# Side-chain swaps in a nanobody against a DUF1902 protein

The target is a DUF1902 domain-containing protein from Burkholderiales, and the sequence shown may be just one domain of it. Its site combines a helical face with a neighbouring strand and loop. All structures here are computed, and every effect on binding comes from a calculation rather than an experiment.

Target sequence: MYRVGFPGWKLAAKLGVPVRLRVYIAQDLESNVYVAQSPDLEGLVLEGQTLEEIKNEALSCSKILLEIALNKSAPETQTDFIWHTVQQASA

Starting nanobody: QVQLQESGGGLVQAGGSLRLSCAASGSISSIRIDGWYRQAPGKEREFVAAITSGGGTLYADSVKGRFTISRDNAKNTVYLQMNSLKPEDTAVYYCAVYGHDGTLNKYWGQGTQVTVSS

Backbone model:
Amino acid sequence: MYRVGFPGWKLAAKLGVPVRLRVYIAQDLESNVYVAQSPDLEGLVLEGQTLEEIKNEALSCSKILLEIALNKSAPETQTDFIWHTVQQASA
Amino acid sequence: QVQLQESGGGLVQAGGSLRLSCAASGSISSIRIDGWYRQAPGKEREFVAAITSGGGTLYADSVKGRFTISRDNAKNTVYLQMNSLKPEDTAVYYCAVYGHDGTLNKYWGQGTQVTVSS
Repeated sequence: MYRVGFPGWKLAAKLGVPVRLRVYIAQDLESNVYVAQSPDLEGLVLEGQTLEEIKNEALSCSKILLEIALNKSAPETQTDFIWHTVQQASA
Repeated sequence: QVQLQESGGGLVQAGGSLRLSCAASGSISSIRIDGWYRQAPGKEREFVAAITSGGGTLYADSVKGRFTISRDNAKNTVYLQMNSLKPEDTAVYYCAVYGHDGTLNKYWGQGTQVTVSS
């Protein structure tokens, strides 16, 4: 699979090469919401109230953002969820 | 069940600015991406900008650095600040909302005309 964000990934994806991306999920303890973001796919920054919600949101939104970035249907896509324990940032 | 109301379009000289607004009402799913698309005469509708539930943004290359999408969650309103406008930006601008629960539902506004004169 070709990693989203690596050089040439859009061309590979447009040719139908399966792609993969990372999604980091953390819980913001101050606001008590889940936050998801991807270092690989531009624009993928999400929040949700439950773990199930944020996972589903990440899967759906990654599809939408990939289709926008490619201006066509995305190829087979694997999403690697990475759970991160986040402490509140001190001021 | 989402209703979208665009406003802020009009006639402006090249180099000028406009701010488009899209007020959403009704029930929106737990998944939400707000976006702007545009369609010029004789062309296909094209993507302009999007903003996600967590504030992530994405722009078409043709508008990067000139357009800014933002959202006011309290007013359930999405904005498109358009600076350094060019005649090529002339189009009907549509706001769109993507939901949701694993099925991609897209809702469109009626569109607002933006005309940029030279």

Residues are numbered sequentially along each chain, not by an antibody scheme. At the start, the binder's CDR2 loop hydrogen-bonds to the backbone of target strand residues V45 and E47. Binder I31, I33, Y98 and framework F47 lie against the target's helical face, at E57, C61, I64 and I68.

Each candidate makes one or more swaps in the binder and is compared with the parent sequence, the best design up to that point.

## L104I

Q: What happens when a CDR3 leucine becomes its isomer through L104I?

A: The candidate ranks about the same, so the parent sequence stays. Binder L104 has no lasting contact, whereas I104 rests against target K63 and I64, and binder H100 gains a hydrogen bond to target S60. These extra contacts bring no clear advantage here.

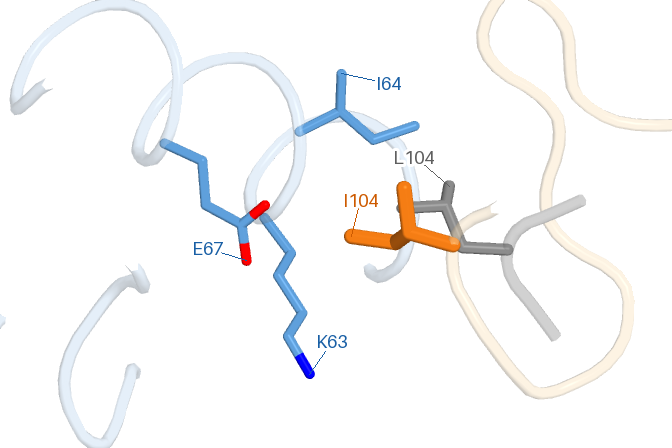
L104I near target K63, I64 and E67, with the old side chain gray, the new one orange and target residues blue. Throughout, dashed lines are the polar contacts of just the one model drawn; the text follows the consensus of the predictions, so the two can differ.

## I31N/G54K/T57N/Y98V

Q: How does I31N/G54K/T57N/Y98V, spanning all three CDRs, fare?

A: It ranks far worse and is dropped. In the parent sequence, binder I31 touches target E57, Y98 covers target I64, and G54 forms a backbone hydrogen bond with target V45, while binder T57 only grazes the target loop. The candidate cannot be placed reliably. Lost hydrophobic surface or a lysine crowding the strand could be responsible, but the swaps cannot be separated.

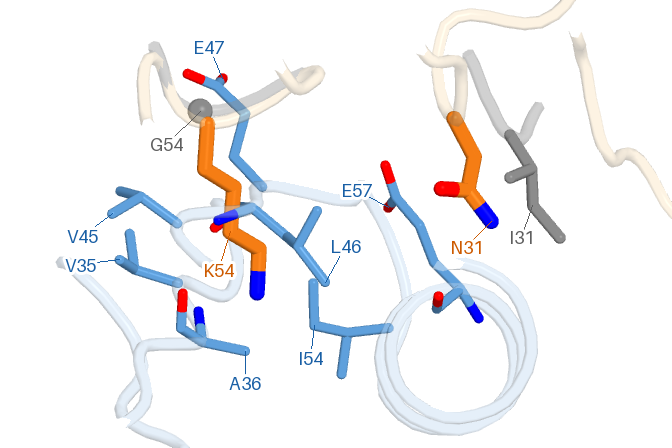
G54K and I31N laid onto the earlier design's pose, near target V45, L46, E47 and E57.

## S53R

Q: What does S53R in CDR2 do?

A: Predicted affinity decreases sharply, and the swap is not kept. Binder S53 hydrogen-bonds to target E57 and to the backbone of target E47, while the arginine version yields no trustworthy pose. Although arginine complements glutamate in charge, it probably cannot reproduce the short-range bonds of a small hydroxyl in this setting.

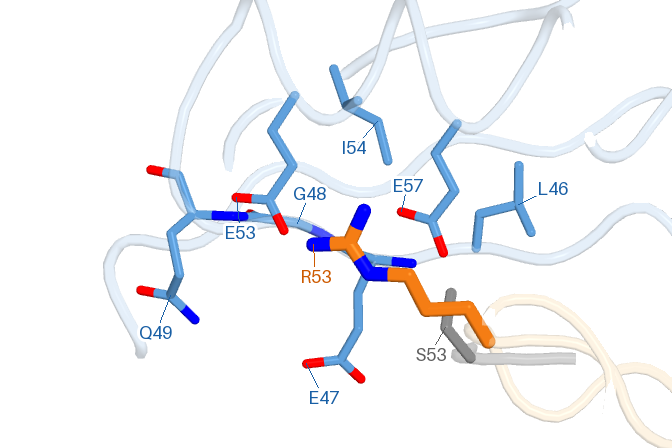
S53R laid onto the earlier design's pose, near target E47, E53 and E57.

## S30R/T52L/G56I/Y98W

Q: Where does S30R/T52L/G56I/Y98W, which enlarges each side chain, rank?

A: It comes out far behind in the prediction and is discarded. Binder S30 and G56 hardly meet the target, but Y98 lies on target I64, and T52 bonds to the target's V45 backbone while touching L46 and L65. No dependable pose emerges. Leucine lacks threonine's hydroxyl, which is a plausible cost, though no single swap can be blamed.

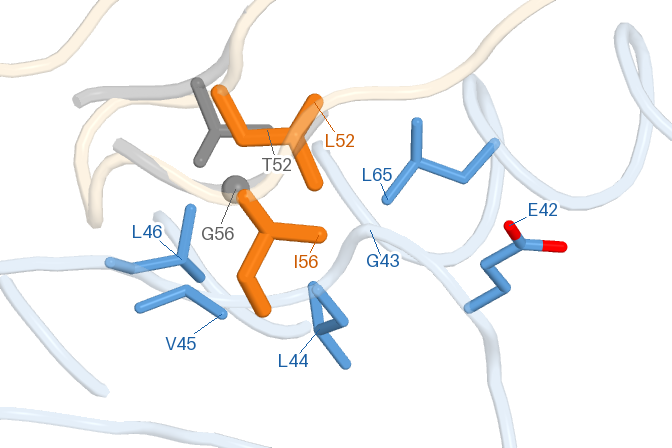
T52L and G56I laid onto the earlier design's pose, near target G43, V45, L46 and L65.

## I33V/S53R/Y98W/H100D

Q: What is the effect of I33V/S53R/Y98W/H100D, which includes two swaps tried before?

A: The modelled interaction gets stronger, and this candidate becomes the parent sequence. Binder W98 extends tyrosine's contact with target I64 to I68 as well. D100 hydrogen-bonds to target S60, which histidine only brushed. The smaller V33 keeps target I64 but gives up C61.

Binder R53 loses serine's hydrogen bonds and makes no stable contact, and the backbone bond from G54 to target V45 also disappears. Better contact with the helix may outweigh these losses, but credit belongs to the set. S53R, so costly alone, is tolerated in this company.

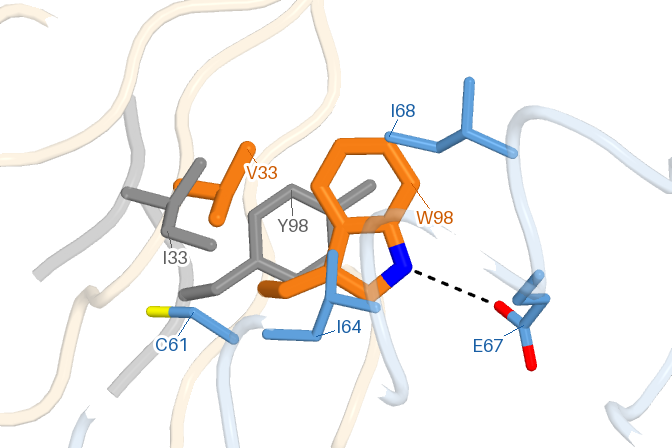
I33V and Y98W beside target C61, I64, E67 and I68.

## V33F

Q: How does the design respond to an aromatic ring in CDR1, with V33F?

A: It ranks far worse, so valine stays. Binder V33 touches only target I64, while F33 also reaches C61 and L65. More contact need not mean a better fit: this spot accepts isoleucine and valine, and a rigid ring may be too large to let the surrounding interface settle.

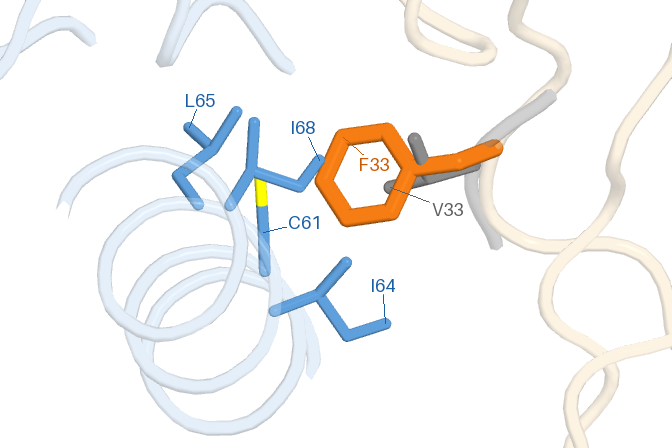
V33F beside target C61, I64, L65 and I68.

## G54N/G55S/G56D/L104F

Q: What follows from G54N/G55S/G56D/L104F, in CDR2 and CDR3?

A: The set is predicted to diminish binding greatly and is left behind. The binder's glycines skim the target around V45, and L104 now rests on target I64. The candidate's placement is too uncertain to show new contacts. Glycine permits backbone angles that other residues resist, so the CDR2 turn may be strained, although F104 could also contribute.

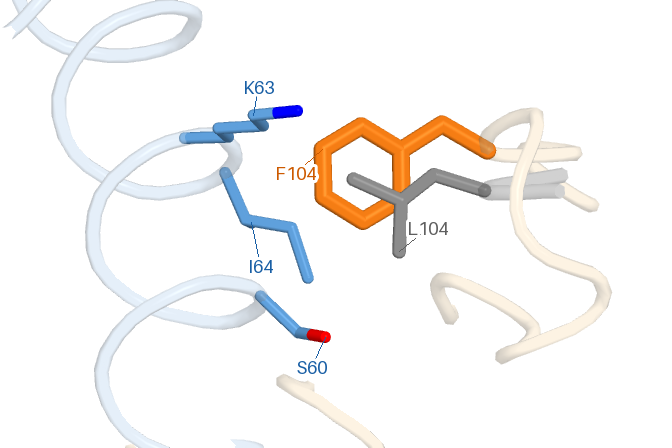
L104F laid onto the earlier design's pose, near target S60, K63 and I64.

## L104I in the current parent sequence

Q: What does L104I do against this different background?

A: Predicted affinity increases, and the swap is carried forward. Binder L104 touches target I64, and I104 holds that contact while adding K63. Isoleucine's branching may suit the surface formed by I64 and the hydrocarbon stem of the lysine. The same contacts gave no gain earlier, so the benefit seems to depend on the surrounding residues.

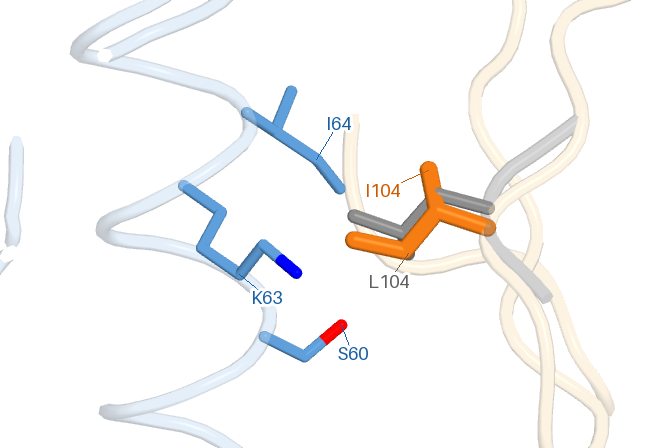
L104I beside target S60, K63 and I64.

## R32T/A50Q/L58V/D100S

Q: How does R32T/A50Q/L58V/D100S compare with the parent sequence?

A: It falls far behind in the prediction and is not retained. Beforehand, binder R32 forms a salt bridge with target E57 and leans on I64. Binder D100 bonds to target S60, L58 touches E42, and A50 just reaches I68. Afterwards there is no reliable pose. Losing the salt bridge is one likely cost, but it is not tested alone.

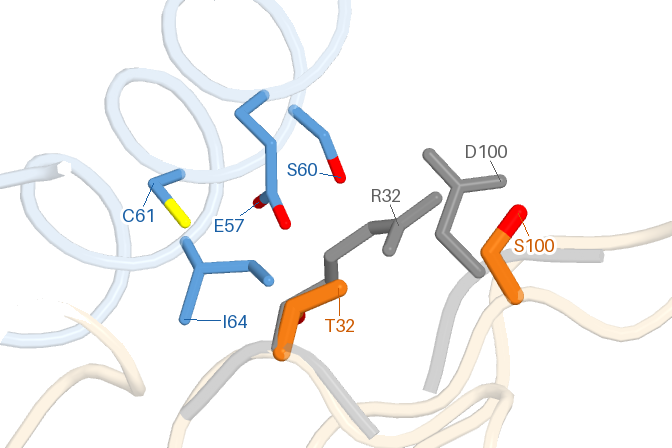
R32T and D100S laid onto the earlier design's pose, near target E57, S60, C61 and I64.

## R32F/T52V/G54S/D100E

Q: What does the prediction make of R32F/T52V/G54S/D100E?

A: The modelled interaction gets much weaker, and the parent sequence stands. Binder F32 lies against target S60, C61 and I64 but cannot keep arginine's salt bridge to E57. V52 touches target L46 and C61 yet loses the bond to the V45 backbone. The longer E100 no longer holds target S60.

There are gains too: binder S54 bonds to target E57 and the E47 backbone, R53 pairs with E57, and W98 bonds to E67. Apparently these do not make up for the polar contacts lost.

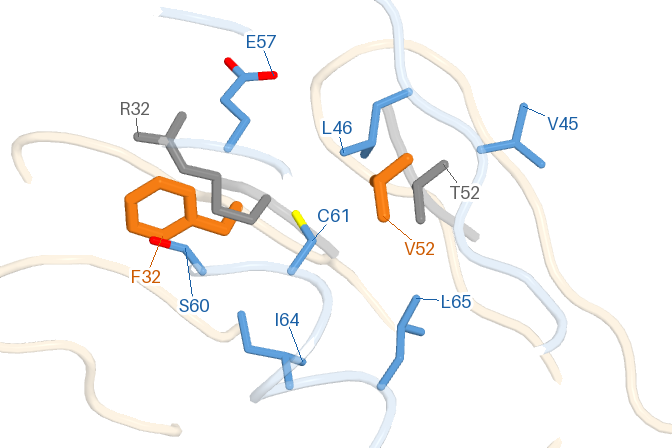
R32F and T52V beside target V45, L46, E57, S60, C61 and I64.

## G54P

Q: What is the result of G54P in the CDR2 turn?

A: The candidate ranks far worse, so glycine remains. Binder G54 only skims target V45, L46 and E47. Proline presses on L46, but binder T52 loses its own contact with that residue, while W98 gains a bond to target E67. Proline restricts the backbone and has no amide hydrogen, suggesting that the turn needs glycine's flexibility or small size.

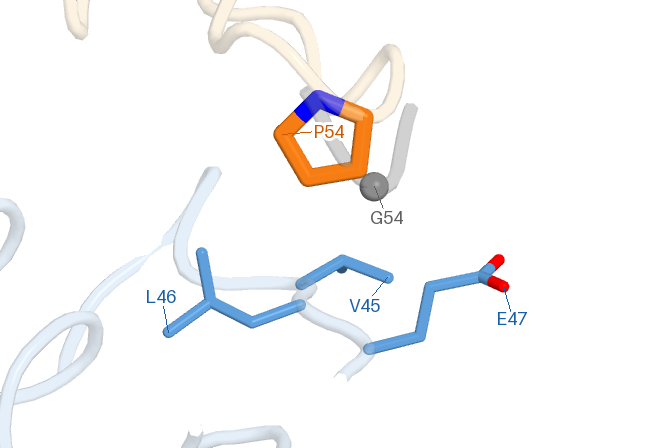
G54P beside target V45, L46 and E47.

## D34M

Q: How does exchanging an acid for a nonpolar residue in CDR1, D34M, turn out?

A: It is predicted to boost binding and joins the parent sequence. Neither residue makes lasting contact with the target, although nearby binder R32 gains contact with target S60. Methionine might support the loop from within the nanobody, but the contacts do not really explain the gain.

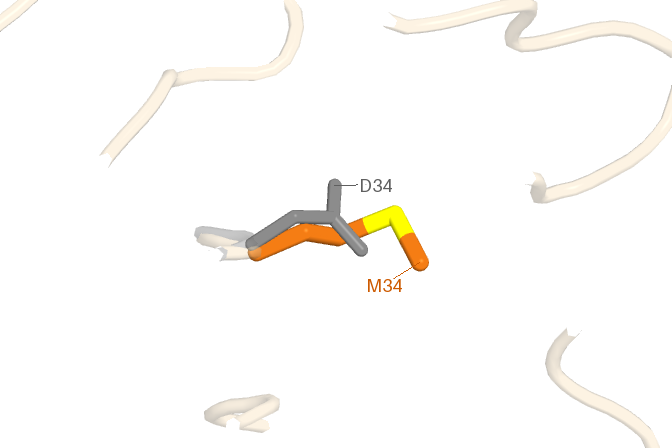
D34M, with no target residue close enough to be drawn.

## L58R

Q: What does the positive charge of L58R, in CDR2, change?

A: Predicted affinity is essentially unchanged, and leucine is retained. Binder L58 touches target E42. Arginine preserves that contact, bonds to the E42 backbone and reaches target A69, while binder R32 picks up target C61. However, R58 also approaches the positive target K10, and repulsion may cancel the gains.

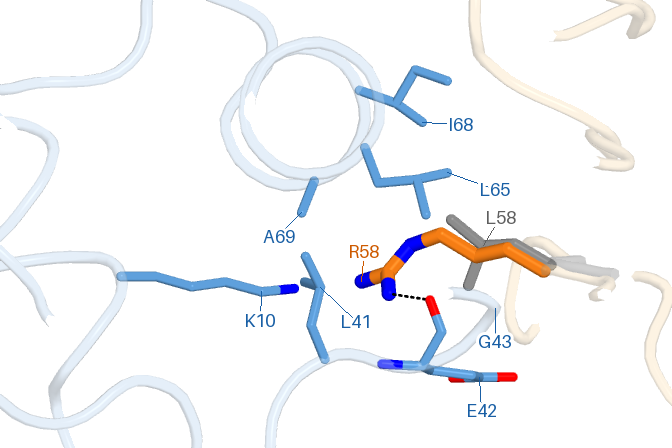
L58R near target K10, E42, I68 and A69.

## W98Y

Q: What happens when W98Y restores the original CDR3 residue?

A: The two come out roughly level, so tryptophan stays. Both rings cover target I64 and I68, but tyrosine lacks the hydrogen bond that binder W98 now makes to target E67. Aromatic cover of this hydrophobic patch appears to matter more than that bond.

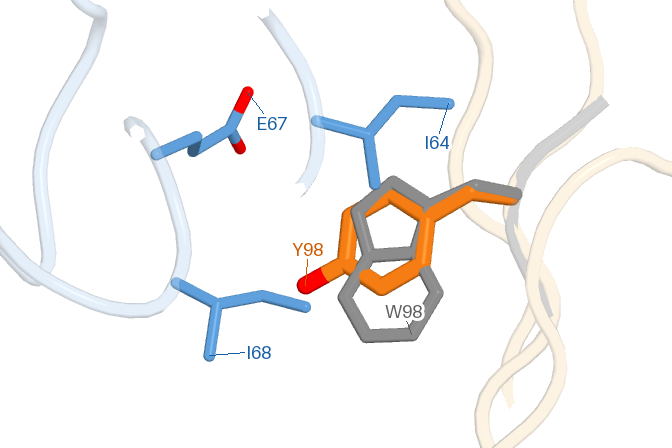
W98Y beside target I64, E67 and I68.

## G54S/G55Y/W98K/D100G

Q: How does G54S/G55Y/W98K/D100G perform?

A: Predicted affinity decreases steeply, and the set is rejected. In the parent sequence, binder W98 engages target I64, E67 and I68, D100 bonds to target S60, and the glycines skirt the strand. The candidate has no credible pose. It removes the ring and the carboxylate while also altering the turn, and any of these could contribute.

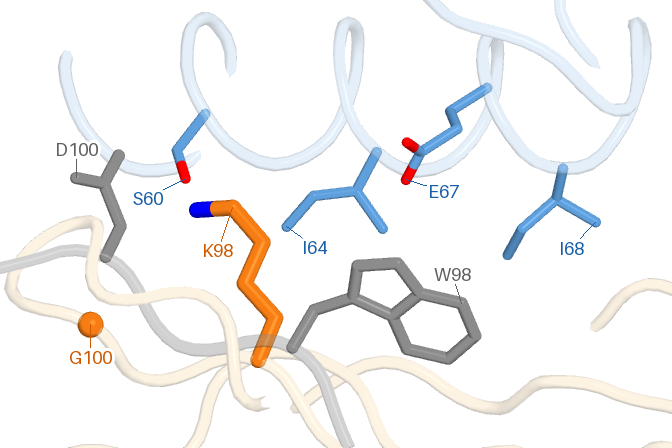
W98K and D100G laid onto the earlier design's pose, near target S60, I64, E67 and I68.

## T57A

Q: What comes of trimming a CDR2 side chain with T57A?

A: The ranking hardly moves, and threonine is kept. Binder T57 only brushes target E42 and G43, and alanine just grazes G43. This side chain seems to contribute little to the interface.

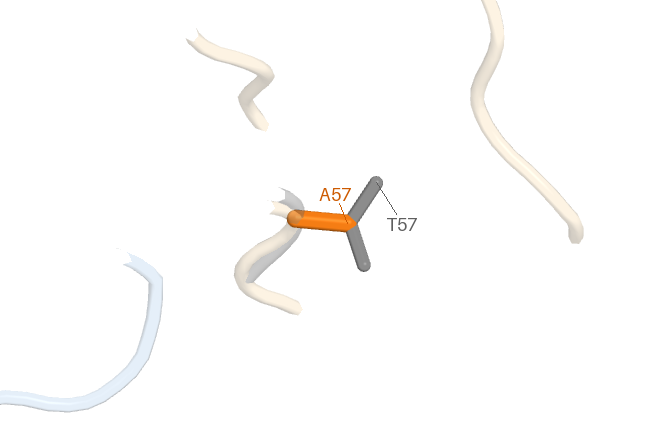
T57A, with no target residue close enough to be drawn.

## The resulting design

The best design carries I33V/D34M/S53R/Y98W/H100D/L104I. It ranks far better than the starting nanobody, and its interface is predicted with confidence.

Final nanobody: QVQLQESGGGLVQAGGSLRLSCAASGSISSIRVMGWYRQAPGKEREFVAAITRGGGTLYADSVKGRFTISRDNAKNTVYLQMNSLKPEDTAVYYCAVWGDDGTINKYWGQGTQVTVSS

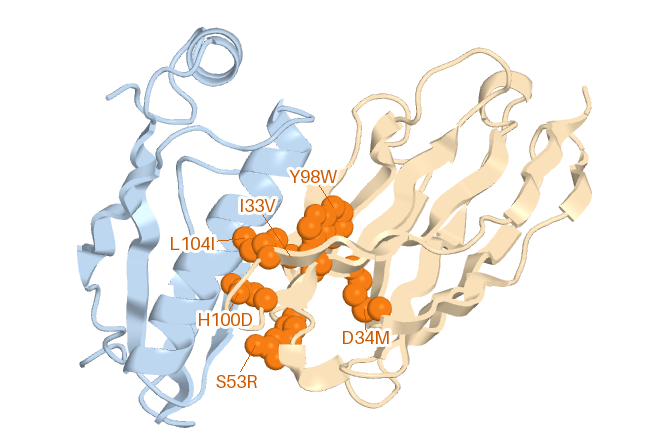
The whole final complex, with the target pale blue, the binder pale orange and side chains that differ from the start as orange spheres.

## What the target wants from a binder

The predictions favor hydrophobic cover of target I64 and I68. That means a modest branched side chain at binder position 33, tryptophan or tyrosine at 98, isoleucine at 104 (also reaching target K63), and framework F47 against I68.

They also favor polar partners around this patch. In the final model, binder R32 and R53 form salt bridges with target E57, though R53 is tolerated only alongside other swaps. Binder D100 bonds to target S60, and T52 to the target's V45 backbone. Binder L58 touches target E42, which also pairs with the binder's framework K64. Away from the contact surface, methionine is preferred to aspartate at binder position 34.

The clearest things to avoid in the binder are phenylalanine at 33 and proline at 54. Every candidate that replaces G54, T52, R32 or D100 ranks far worse, although most of that evidence comes from combined swaps. Extra contacts alone are a poor guide, and a swap is best judged within the sequence that will carry it.